Target, a LysR family transcriptional regulator from Gammaproteobacteria (possibly one domain of it): MKLNELLAFVTVVETGNITLAAERLNRVQSSISHRIRSLESSLDATLLDRKNDGCIPTEQGKILYEYALKMLNLADDCKHNITFQKDAD
Starting binder, a nanobody, with residues numbered sequentially along the chain: QVQLQESGGGLVQPGGSLRLSCAASGRLSNALSASWFRQAPGKEREFVATASFIGGSAFYADSVQGRFTVSRDNAKNTVYLQMNSLKPEDTAVYYCAITVLGGSVTLRFYWGQGTQVTVSS

Structure prediction before any mutation:
């Protein structure tokens, strides 16, 4: 489970489709699809329902979405605090 | 940077309604979404709802699905949380957050100060 996979997943959930997520992240659609598949494999879970004309999170995907927001923000806080600690020194 | 101010909280009876507002100032061009979180006394801050700025999607925690609705007014840079059928369990401080890309692999949240919602008879 990698941060870039979590960000791809969150962005797909929020935009409703892989094409918009790819555009937002400046990646090709196949890269986003690969990140989602890798994430699903690492969690042994199905996170997105693609039966319709969009991408809707499954119940497992809803659980991950809430944790993914926290993990991605905590990683940013960590990076920020390391940067400010260096500047203060 | 983004500055946020919540309003619209208060005391309401069970089954009542409130509409929270989150007024944003500053640069929003890199924003991905606006989210609502809440924190009850002695509990961790929990996710409530997200409104996406891209694609128009909204997403809700199971505990509020069907009762709460997020919306936005782009002309006023304001995000709303309409809360219906309120329960005592909804009592919390409600926070608005704007989410932006923090780098290539992270998200940055800009938080408001919070507004108290109390559901009591």
């Amino acid at each position: 489970m990698k941060l870039n996979e979590l960000l791809a997943f969150v962005t797909v959930v929020e935009t409703g489709n892989i094409t918009l997520a790819a555009e937002r992240l400046n990646r090709v659609q196949s890269s986003i699809s690969h990140r989602i598949r890798s994430l699903e494999s690492s969690l042994d879970a199905t996170l997105l329902d693609r039966k319709n004309d969009g991408c809707i999170p499954t119940e497992q995907g809803k659980i991950l979405y809430e944790y993914a927001l926290k993990m991605l923000n905590l990683a940013d806080d960590c990076k920020h605090n390391i940067t400010f600690q260096k500047d203060a020194d | 940077q983004v500055q946020l101010q919540e309003s619209g909280g208060g005391l309401v009876q069970p089954g009542g309604s409130l509409r929270l507002s989150c007024a944003a100032s500053g640069r929003l061009s890199n924003a991905l979404s606006a989210s609502w979180f809440r924190q009850a006394p002695g509990k961790e801050r929990e996710f409530v709802a997200t409104a996406s700025f891209i694609g128009g999607s909204a997403f809700y925690a199971d505990s509020v699905q069907g009762r709460f609705t997020v919306s936005r007014d782009n002309a006023k840079n304001t995000v709303y949380l309409q809360m219906n059928s309120l329960k005592p369990e909804d009592t919390a401080v409600y926070y608005c957050a704007i989410t932006v890309l923090g780098g290539s692999v992270t998200l940055r949240f800009y938080w408001g100060q919070g507004t108290q919602v109390t559901v009591s008879s």

Every structure and outcome below is computed by a structure prediction model that scores the interface; none has been confirmed by experiment.

### Mutant 1: position 30

Asparagine 30 sits in the binder's first CDR loop, where its backbone, not its side chain, hydrogen-bonds to the target's Arg24. The mutation is asparagine 30 to glutamine, which keeps the amide group but lengthens the side chain. Does the extra length help?

Result: The modelled interface deteriorates, and the starting nanobody remains the working design. The backbone bond to Arg24 survives. Elsewhere, the binder's Leu101 gains contact with Leu25 of the target, while Thr50 loses its contact with Glu14 and Arg108 loses His80. The longer side chain finds no target partner of its own, so it may simply fit less well, but the contacts give no firm explanation.

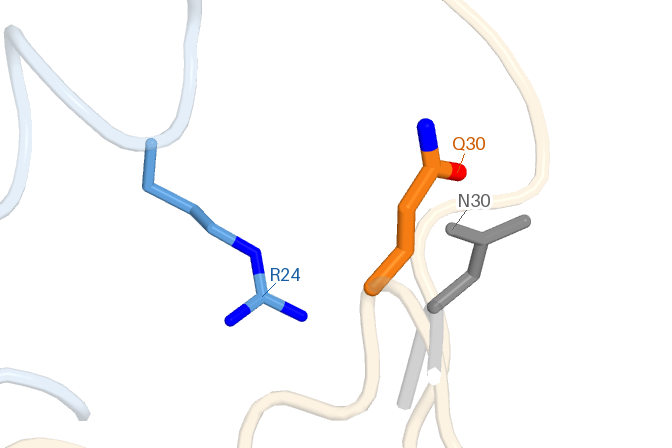
Close-up of asparagine 30 to glutamine beside the target's Arg24, with the old side chain in gray, the new one in orange and the target's residues in blue. In every panel, a dashed line is a polar contact in that particular model; a bond that most other predictions lack is treated as absent in the text.

### Mutant 2: positions 32 and 109

Two mutations come together: leucine 32 to tyrosine in the first CDR loop, and phenylalanine 109 to tyrosine in the third. Leu32 lies against the target's Arg24, and Phe109 rests on Leu69 and Asn73. Both changes bring in an aromatic ring with a hydroxyl group. Is that a good exchange?

Result: The modelled interface deteriorates, so the working design stays as it is. Tyr32 keeps Arg24 and adds contact with Glu14, but Tyr109 keeps only Asn73 and loses the greasy Leu69. Arg108 also loses its hydrogen bond to His80. A polar hydroxyl may suit the neighborhood of Leu69 poorly, though the pair was tested together and neither mutation can be blamed alone.

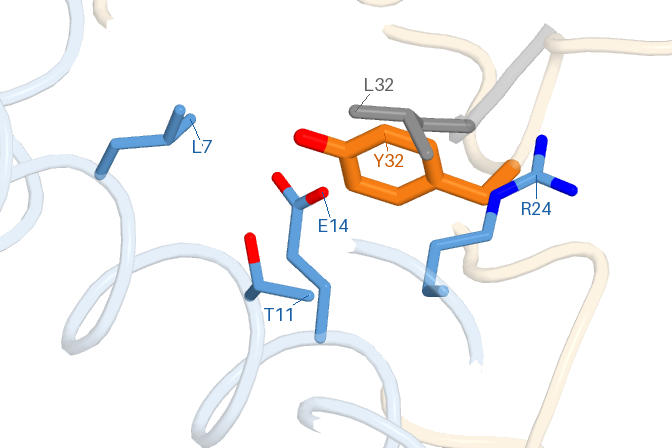
Close-up of leucine 32 to tyrosine, with the target's Leu7, Thr11, Glu14 and Arg24.

### Mutant 3: position 32 again

The working design still has Leu32, a purely hydrophobic side chain set against the charged Arg24. The mutation is leucine 32 to glutamine, similar in size but able to form hydrogen bonds. What happens when this spot becomes polar?

Result: The modelled interface improves, and the Gln32 mutant becomes the working design. Gln32 hydrogen-bonds with three target residues: Thr11, Glu14 and Arg24. Leu101 gains contact with Arg24 and Leu25, and Ser57 with Glu14, while Thr50 loses Glu14 and Arg108 loses its packing on His80. The likely reason is polarity: the target is polar and charged here, and an amide can answer it where leucine cannot.

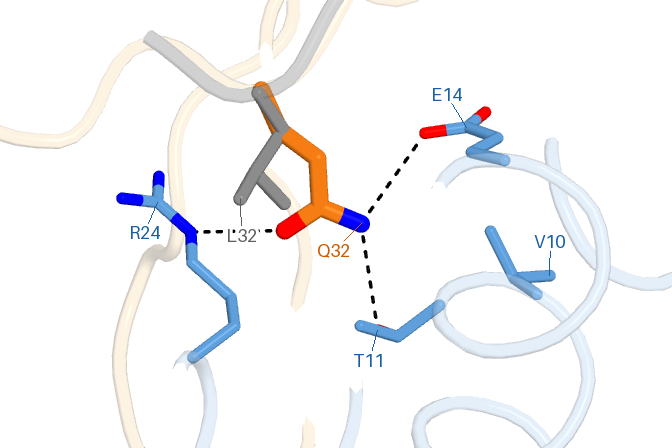
Close-up of leucine 32 to glutamine, with the target's Val10, Thr11, Glu14 and Arg24.

### Mutant 4: positions 56 and 104

Neither residue changed here does much at the interface. Glycine 56 to proline alters the second CDR loop at a point with no steady target contact. Serine 104 to glycine removes a small side chain from the third CDR loop, where it only grazes Asn4, Leu7 and Arg27 of the target. Can such quiet positions matter?

Result: They can, at least as a pair: the modelled interface improves, and the double mutant is the new working design. Pro56 makes only slight contact with Thr15, and Gly104 has no steady contact. Around them, Gln32 now packs against Arg24, Thr50 against Tyr65 and Ile54 against Glu14, while Ser57 gives up Glu14 and Phe59 gives up Lys62. Proline is rigid and glycine flexible, so the gain may come from loop shape, but the share owed to each mutation is unknown.

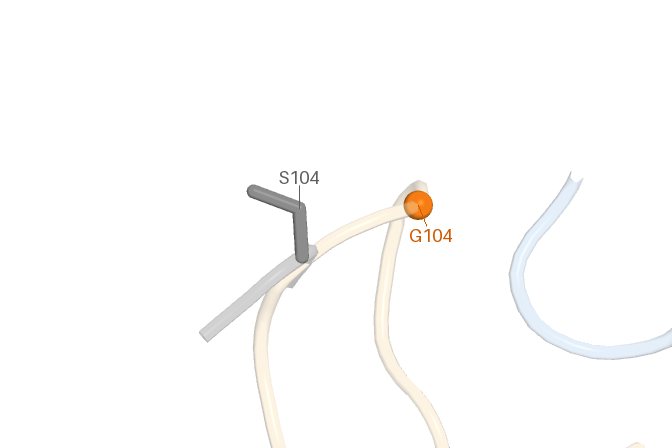
Close-up of serine 104 to glycine, with the old binder laid onto the new pose and no target residue close enough to be drawn.

### Mutant 5: positions 32 and 50

Gln32 now hydrogen-bonds with Thr11, Glu14 and Arg24, and Thr50, in the second CDR loop, both hydrogen-bonds with and packs against Tyr65. The mutations are glutamine 32 to glutamate and threonine 50 to leucine. One adds a negative charge; the other removes a hydroxyl. Should the binder accept them?

Result: The modelled interface deteriorates sharply, and the working design is unchanged. The model reaches no trustworthy arrangement for this mutant, so its new contacts cannot be described. A negative charge at position 32 would probably be unwelcome near the target's Glu14, even with Arg24 close by, and leucine cannot replace the side-chain hydrogen bond of Thr50. The two effects are not separated.

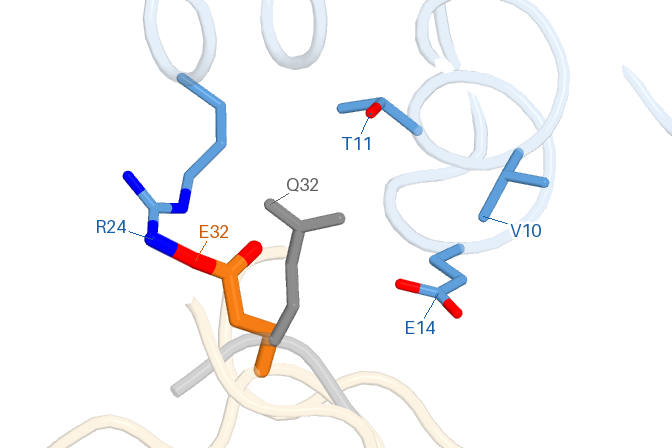
Close-up of glutamine 32 to glutamate, with the target's Val10, Thr11, Glu14 and Arg24.

### Mutant 6: positions 52 and 104

Ser52, in the second CDR loop, packs against Glu14 and uses its side chain to hydrogen-bond to that residue's backbone. Gly104 touches nothing steadily. The mutations are serine 52 to arginine and glycine 104 to threonine. Arginine carries the charge opposite to glutamate's, so might it do better than serine?

Result: No such benefit appears. The modelled interface deteriorates by a wide margin, and the working design holds. Again the predicted arrangement is too uncertain to read contacts from. Arginine is far bulkier than serine and may not fit where a small residue sits close to the target, but the threonine at 104 could share the blame.

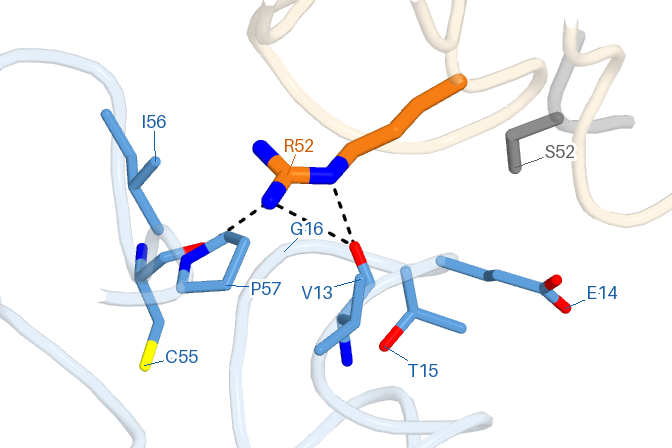
Close-up of serine 52 to arginine, with the target's Val13, Glu14, Thr15, Gly16, Cys55, Ile56 and Pro57.

### Mutant 7: position 108

Arg108, in the third CDR loop, forms a salt bridge with Asp76 of the target, and also hydrogen-bonds with and packs on His80. The mutation is arginine 108 to serine, which removes the charge and most of the side chain. How much does the interface depend on that salt bridge?

Result: Very little, according to the model: the interface comes out essentially level, and the working design keeps Arg108. Ser108 has only a glancing contact with Asp76. Charged groups must shed water to pair up, which may cancel much of what the salt bridge offers.

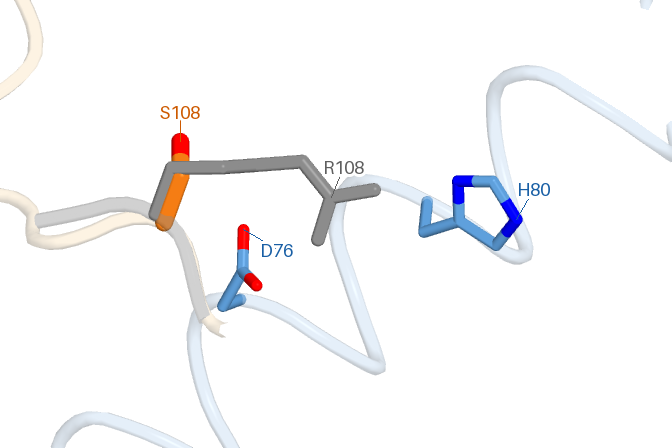
Close-up of arginine 108 to serine, with the target's Asp76 and His80.

### Mutant 8: position 107

Leu107, in the third CDR loop, packs against Leu7 of the target, one hydrophobic side chain on another. The mutation is leucine 107 to tyrosine, larger and aromatic. Does more surface mean a better fit?

Result: The modelled interface deteriorates greatly, and the working design stands. Tyr107 does reach further, touching Leu72 as well as Leu7, but Gln32 loses its packing on Arg24. The bulk of tyrosine is the probable problem: it wins a contact locally, yet seems to disturb the fit elsewhere.

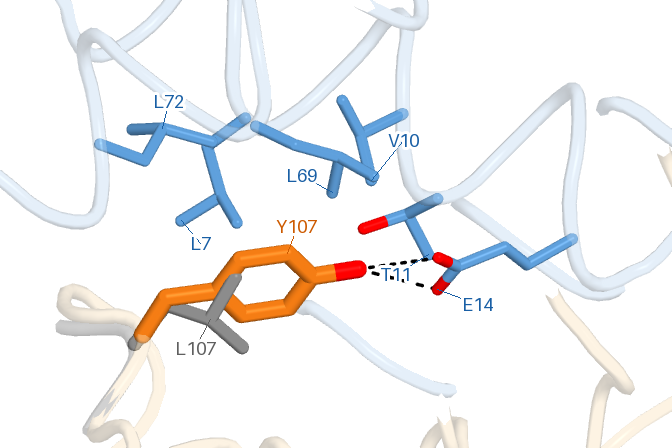
Close-up of leucine 107 to tyrosine, with the target's Leu7, Val10, Thr11, Glu14, Leu69 and Leu72.

### Mutant 9: position 32, shorter

Gln32 hydrogen-bonds with Thr11, Glu14 and Arg24 and packs on Arg24. The mutation is glutamine 32 to threonine, still polar and uncharged but shorter. Is polarity alone enough?

Result: It is not. The modelled interface deteriorates heavily, and Gln32 stays in the working design. Thr32 keeps only the hydrogen bond with Glu14. Contacts to Tyr65 from Phe47 and Thr50 disappear, as does Arg108's bond to His80, while Val105 gains Leu3 and Thr106 gains Ala75 and Asp76. Threonine is probably too short to serve all of glutamine's partners.

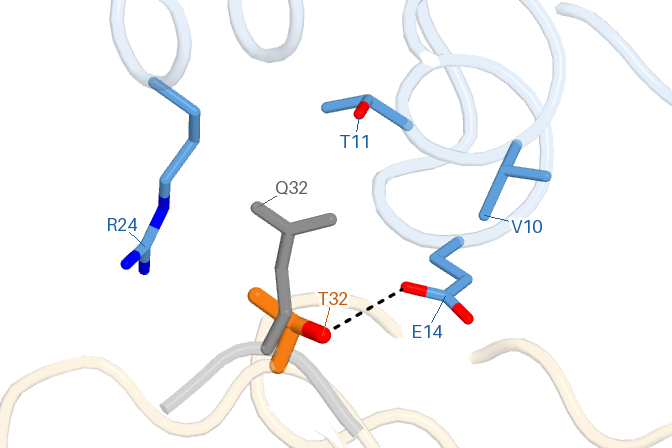
Close-up of glutamine 32 to threonine, with the target's Val10, Thr11, Glu14 and Arg24.

### Mutant 10: position 54

Ile54, in the second CDR loop, packs on Glu14, Thr15 and Arg24. The mutation is isoleucine 54 to threonine, which is similarly branched but smaller and more polar. Does the interface miss the lost hydrophobic surface?

Result: Hardly at all; the modelled interface holds steady, and the working design retains Ile54. Thr54 still packs on Arg24 but no longer on Glu14 or Thr15, and Arg108 loses its hydrogen bond to His80. Because the surroundings are largely polar, a threonine may be nearly as comfortable here as an isoleucine.

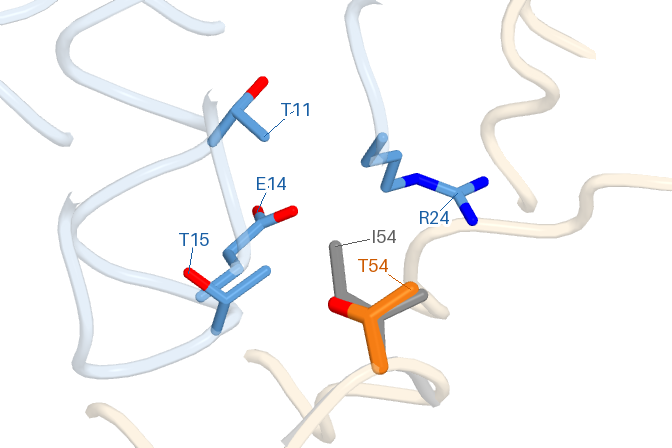
Close-up of isoleucine 54 to threonine, with the target's Thr11, Glu14, Thr15 and Arg24.

### Mutant 11: position 101

Leu101, in the third CDR loop, packs on Leu7, Arg24 and Leu25 of the target. The mutation is leucine 101 to tyrosine. Can an aromatic ring take over among these neighbors?

Result: The modelled interface deteriorates severely, and the working design is kept. Tyr101 holds on to Leu7 and Leu25 but loses Arg24. Further away, Thr50 loses its hydrogen bond to Tyr65, and the backbone of Phe109 loses its own to Asp76, although Thr106 gains Ala75. The larger, more polar side chain probably fits this small hydrophobic patch less well.

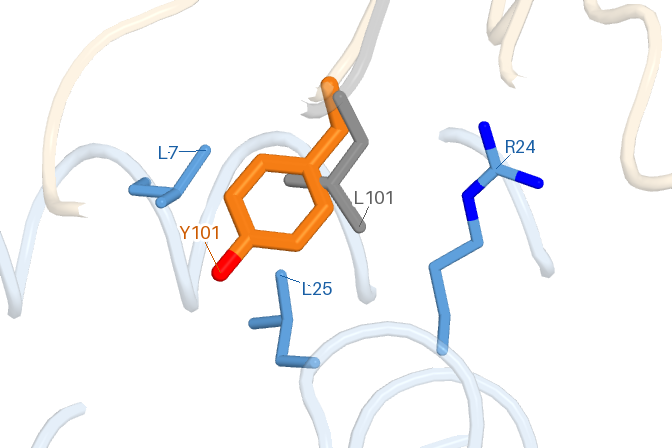
Close-up of leucine 101 to tyrosine, with the target's Leu7, Arg24 and Leu25.

### Mutant 12: positions 56 and 107

The mutations are proline 56 to alanine, where proline just brushes Thr15, and leucine 107 to isoleucine, where leucine packs on Leu7. The second keeps the same atoms in a different branching pattern. Are these changes as mild as they look?

Result: Far from it: the modelled interface deteriorates badly, and the working design remains. Ala56 actually packs on Glu14 and Thr15, and Ile107 still packs on Leu7. However, Gln32 loses both its hydrogen bond and its packing on Arg24, and Arg108 loses its bond to His80. Side-chain shape at 107 or loop stiffness at 56 may be involved, but this mutant cannot say which.

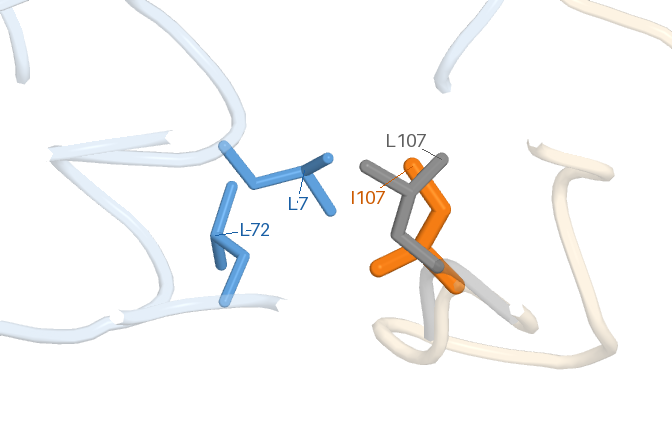
Close-up of leucine 107 to isoleucine, with the target's Leu7 and Leu72.

### Mutant 13: positions 55 and 104

Gly55, in the second CDR loop, lies lightly against Glu14 and Thr15, and Gly104 has no steady contact. The mutations are glycine 55 to aspartate and glycine 104 to asparagine. Do these glycines have room for side chains?

Result: The modelled interface deteriorates strongly, and the working design keeps both glycines. Asp55 packs on Thr15, and Asn104 lightly meets Leu7 and Arg27. Leu107 gains Leu72 and Arg108 packs on Asp76, but Ile54 loses Glu14, and Phe109 loses Leu72 and its backbone bond to Asp76. Placing a negative charge near Glu14 is a plausible cause, though the asparagine may contribute.

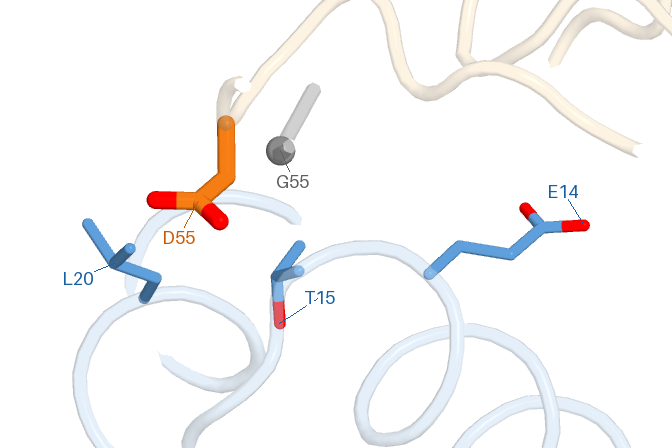
Close-up of glycine 55 to aspartate, with the target's Glu14, Thr15 and Leu20.

### Mutant 14: positions 54 and 55

Isoleucine 54 to glycine removes the side chain that packs on Glu14, Thr15 and Arg24. Glycine 55 to glutamine adds a long polar one next door. Can the neighbor make up for what is removed?

Result: Not fully: the modelled interface deteriorates, and the working design persists. Gly54 has no steady contact, while Gln55 packs on Leu20 and hydrogen-bonds with Arg24. Bonding around Arg24 is reshuffled: Ser52 and the backbone of Gln32 gain it, but the backbones of Asn30 and Ala31 and the side chain of Gln32 lose it. Crowding by the new glutamine may upset an arrangement that already worked.

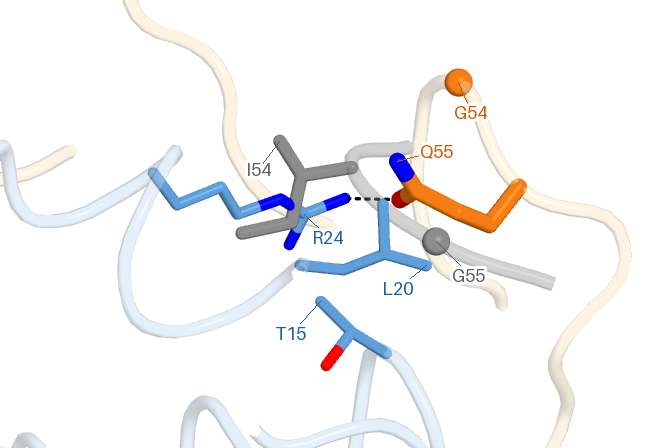
Close-up of isoleucine 54 to glycine and glycine 55 to glutamine, with the old binder laid onto the new pose and the target's Thr15, Leu20 and Arg24.

### Mutant 15: position 108 again

Arg108 still pairs with Asp76 and contacts His80. The mutation is arginine 108 to glutamine, which keeps a long polar side chain but drops the charge. Does length without charge change anything?

Result: The modelled interface is practically unchanged, and the working design goes on with arginine. Gln108 makes just a light contact with Asp76. Like serine before it, glutamine gives up the salt bridge at no evident cost, which suggests that this pairing contributes little in the model.

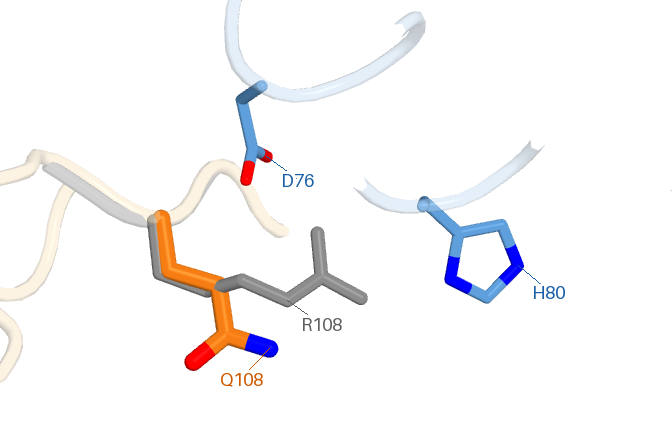
Close-up of arginine 108 to glutamine, with the target's Asp76 and His80.

### Mutant 16: positions 33 and 52

Ser33, in the first CDR loop, hydrogen-bonds with Glu14, and Ser52 bonds to the backbone of the same residue. The mutations are serine 33 to aspartate and serine 52 to threonine. One adds charge; the other adds only a methyl group. Will Glu14 tolerate them?

Result: The modelled interface deteriorates drastically, and the working design keeps both serines. No reliable arrangement emerges, so the new contacts are unknown. Aspartate facing glutamate would be expected to repel it, but the part played by threonine 52 is unresolved.

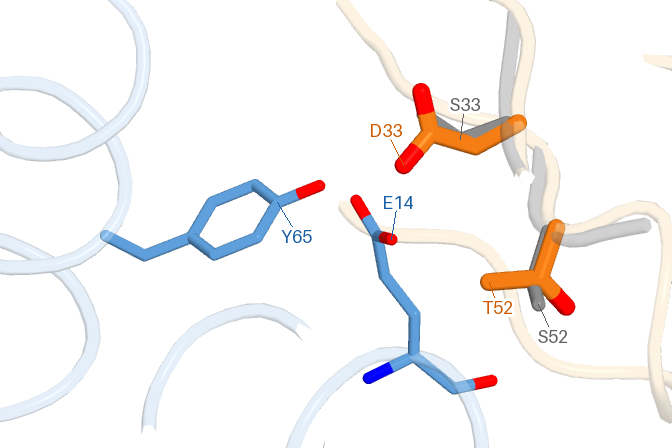
Close-up of serine 33 to aspartate and serine 52 to threonine, with the variant laid onto the earlier design's pose and the target's Glu14 and Tyr65.

### Mutant 17: position 34

Ala34 lies at the end of the first CDR loop and has no steady contact with the target. The mutation is alanine 34 to methionine, a much larger hydrophobic side chain. Can it matter without touching the target?

Result: The modelled interface improves, and the Met34 mutant becomes the working design. Met34 makes no steady target contact either, so the contacts do not explain the gain. Perhaps the larger side chain packs within the nanobody and steadies its loops.

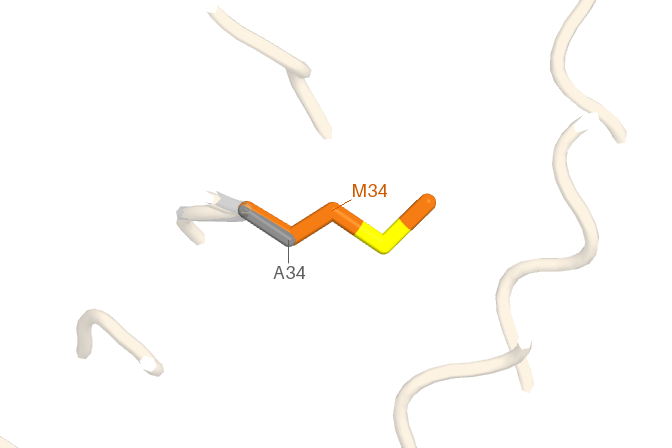
Close-up of alanine 34 to methionine, with no target residue close enough to be drawn.

### The final design

The last working design is the best overall. It combines Gln32, Met34, Pro56 and Gly104, and its modelled interface is far better than that of the starting nanobody.

Final binder: QVQLQESGGGLVQPGGSLRLSCAASGRLSNAQSMSWFRQAPGKEREFVATASFIGPSAFYADSVQGRFTVSRDNAKNTVYLQMNSLKPEDTAVYYCAITVLGGGVTLRFYWGQGTQVTVSS

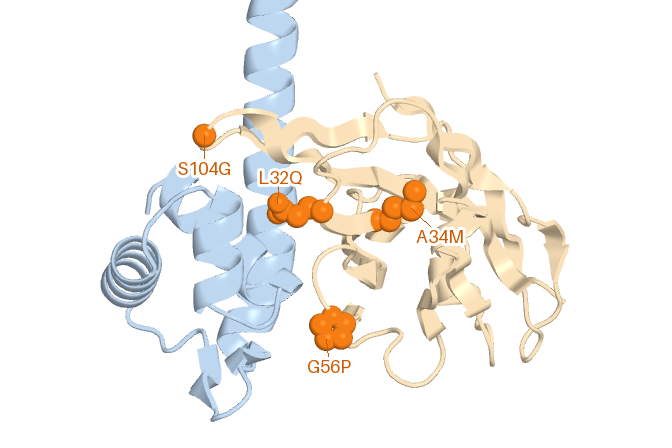
The whole final complex, with the target in pale blue, the binder in pale orange and the side chains that differ from the start as orange spheres.

### What this target wants from a binder

The predictions favor a polar first CDR loop facing Thr11, Glu14 and Arg24. Position 32 is the clearest case: glutamine does better than leucine, and shorter threonine does much worse. Tyrosine and glutamate also fail there, though each was tested with a second mutation.

Around Glu14, small uncharged residues are favored: serine at 33 and 52, and glycine at 55. Every mutant that changes one of these does worse, but always alongside another mutation. Adding negative charge here looks especially risky.

In the third CDR loop, leucine suits positions 101 and 107, which meet Leu7; tyrosine alone is harmful at either. Phe109 packs on Leu69, Leu72, Asn73 and Asp76, and its replacement by tyrosine remains unresolved. Phe47 and Phe59 offer aromatic surface to Tyr65, and neither was varied.

Some positions are forgiving. Arginine, serine and glutamine are equivalent at 108, and threonine matches isoleucine at 54, so a visible contact, even a salt bridge, need not carry weight. Conversely, residues with little or no target contact can matter: methionine at 34 helps, as does the pair of proline 56 and glycine 104. For this target, the predictions favor matching polarity and size closely over simply adding bulk or charge.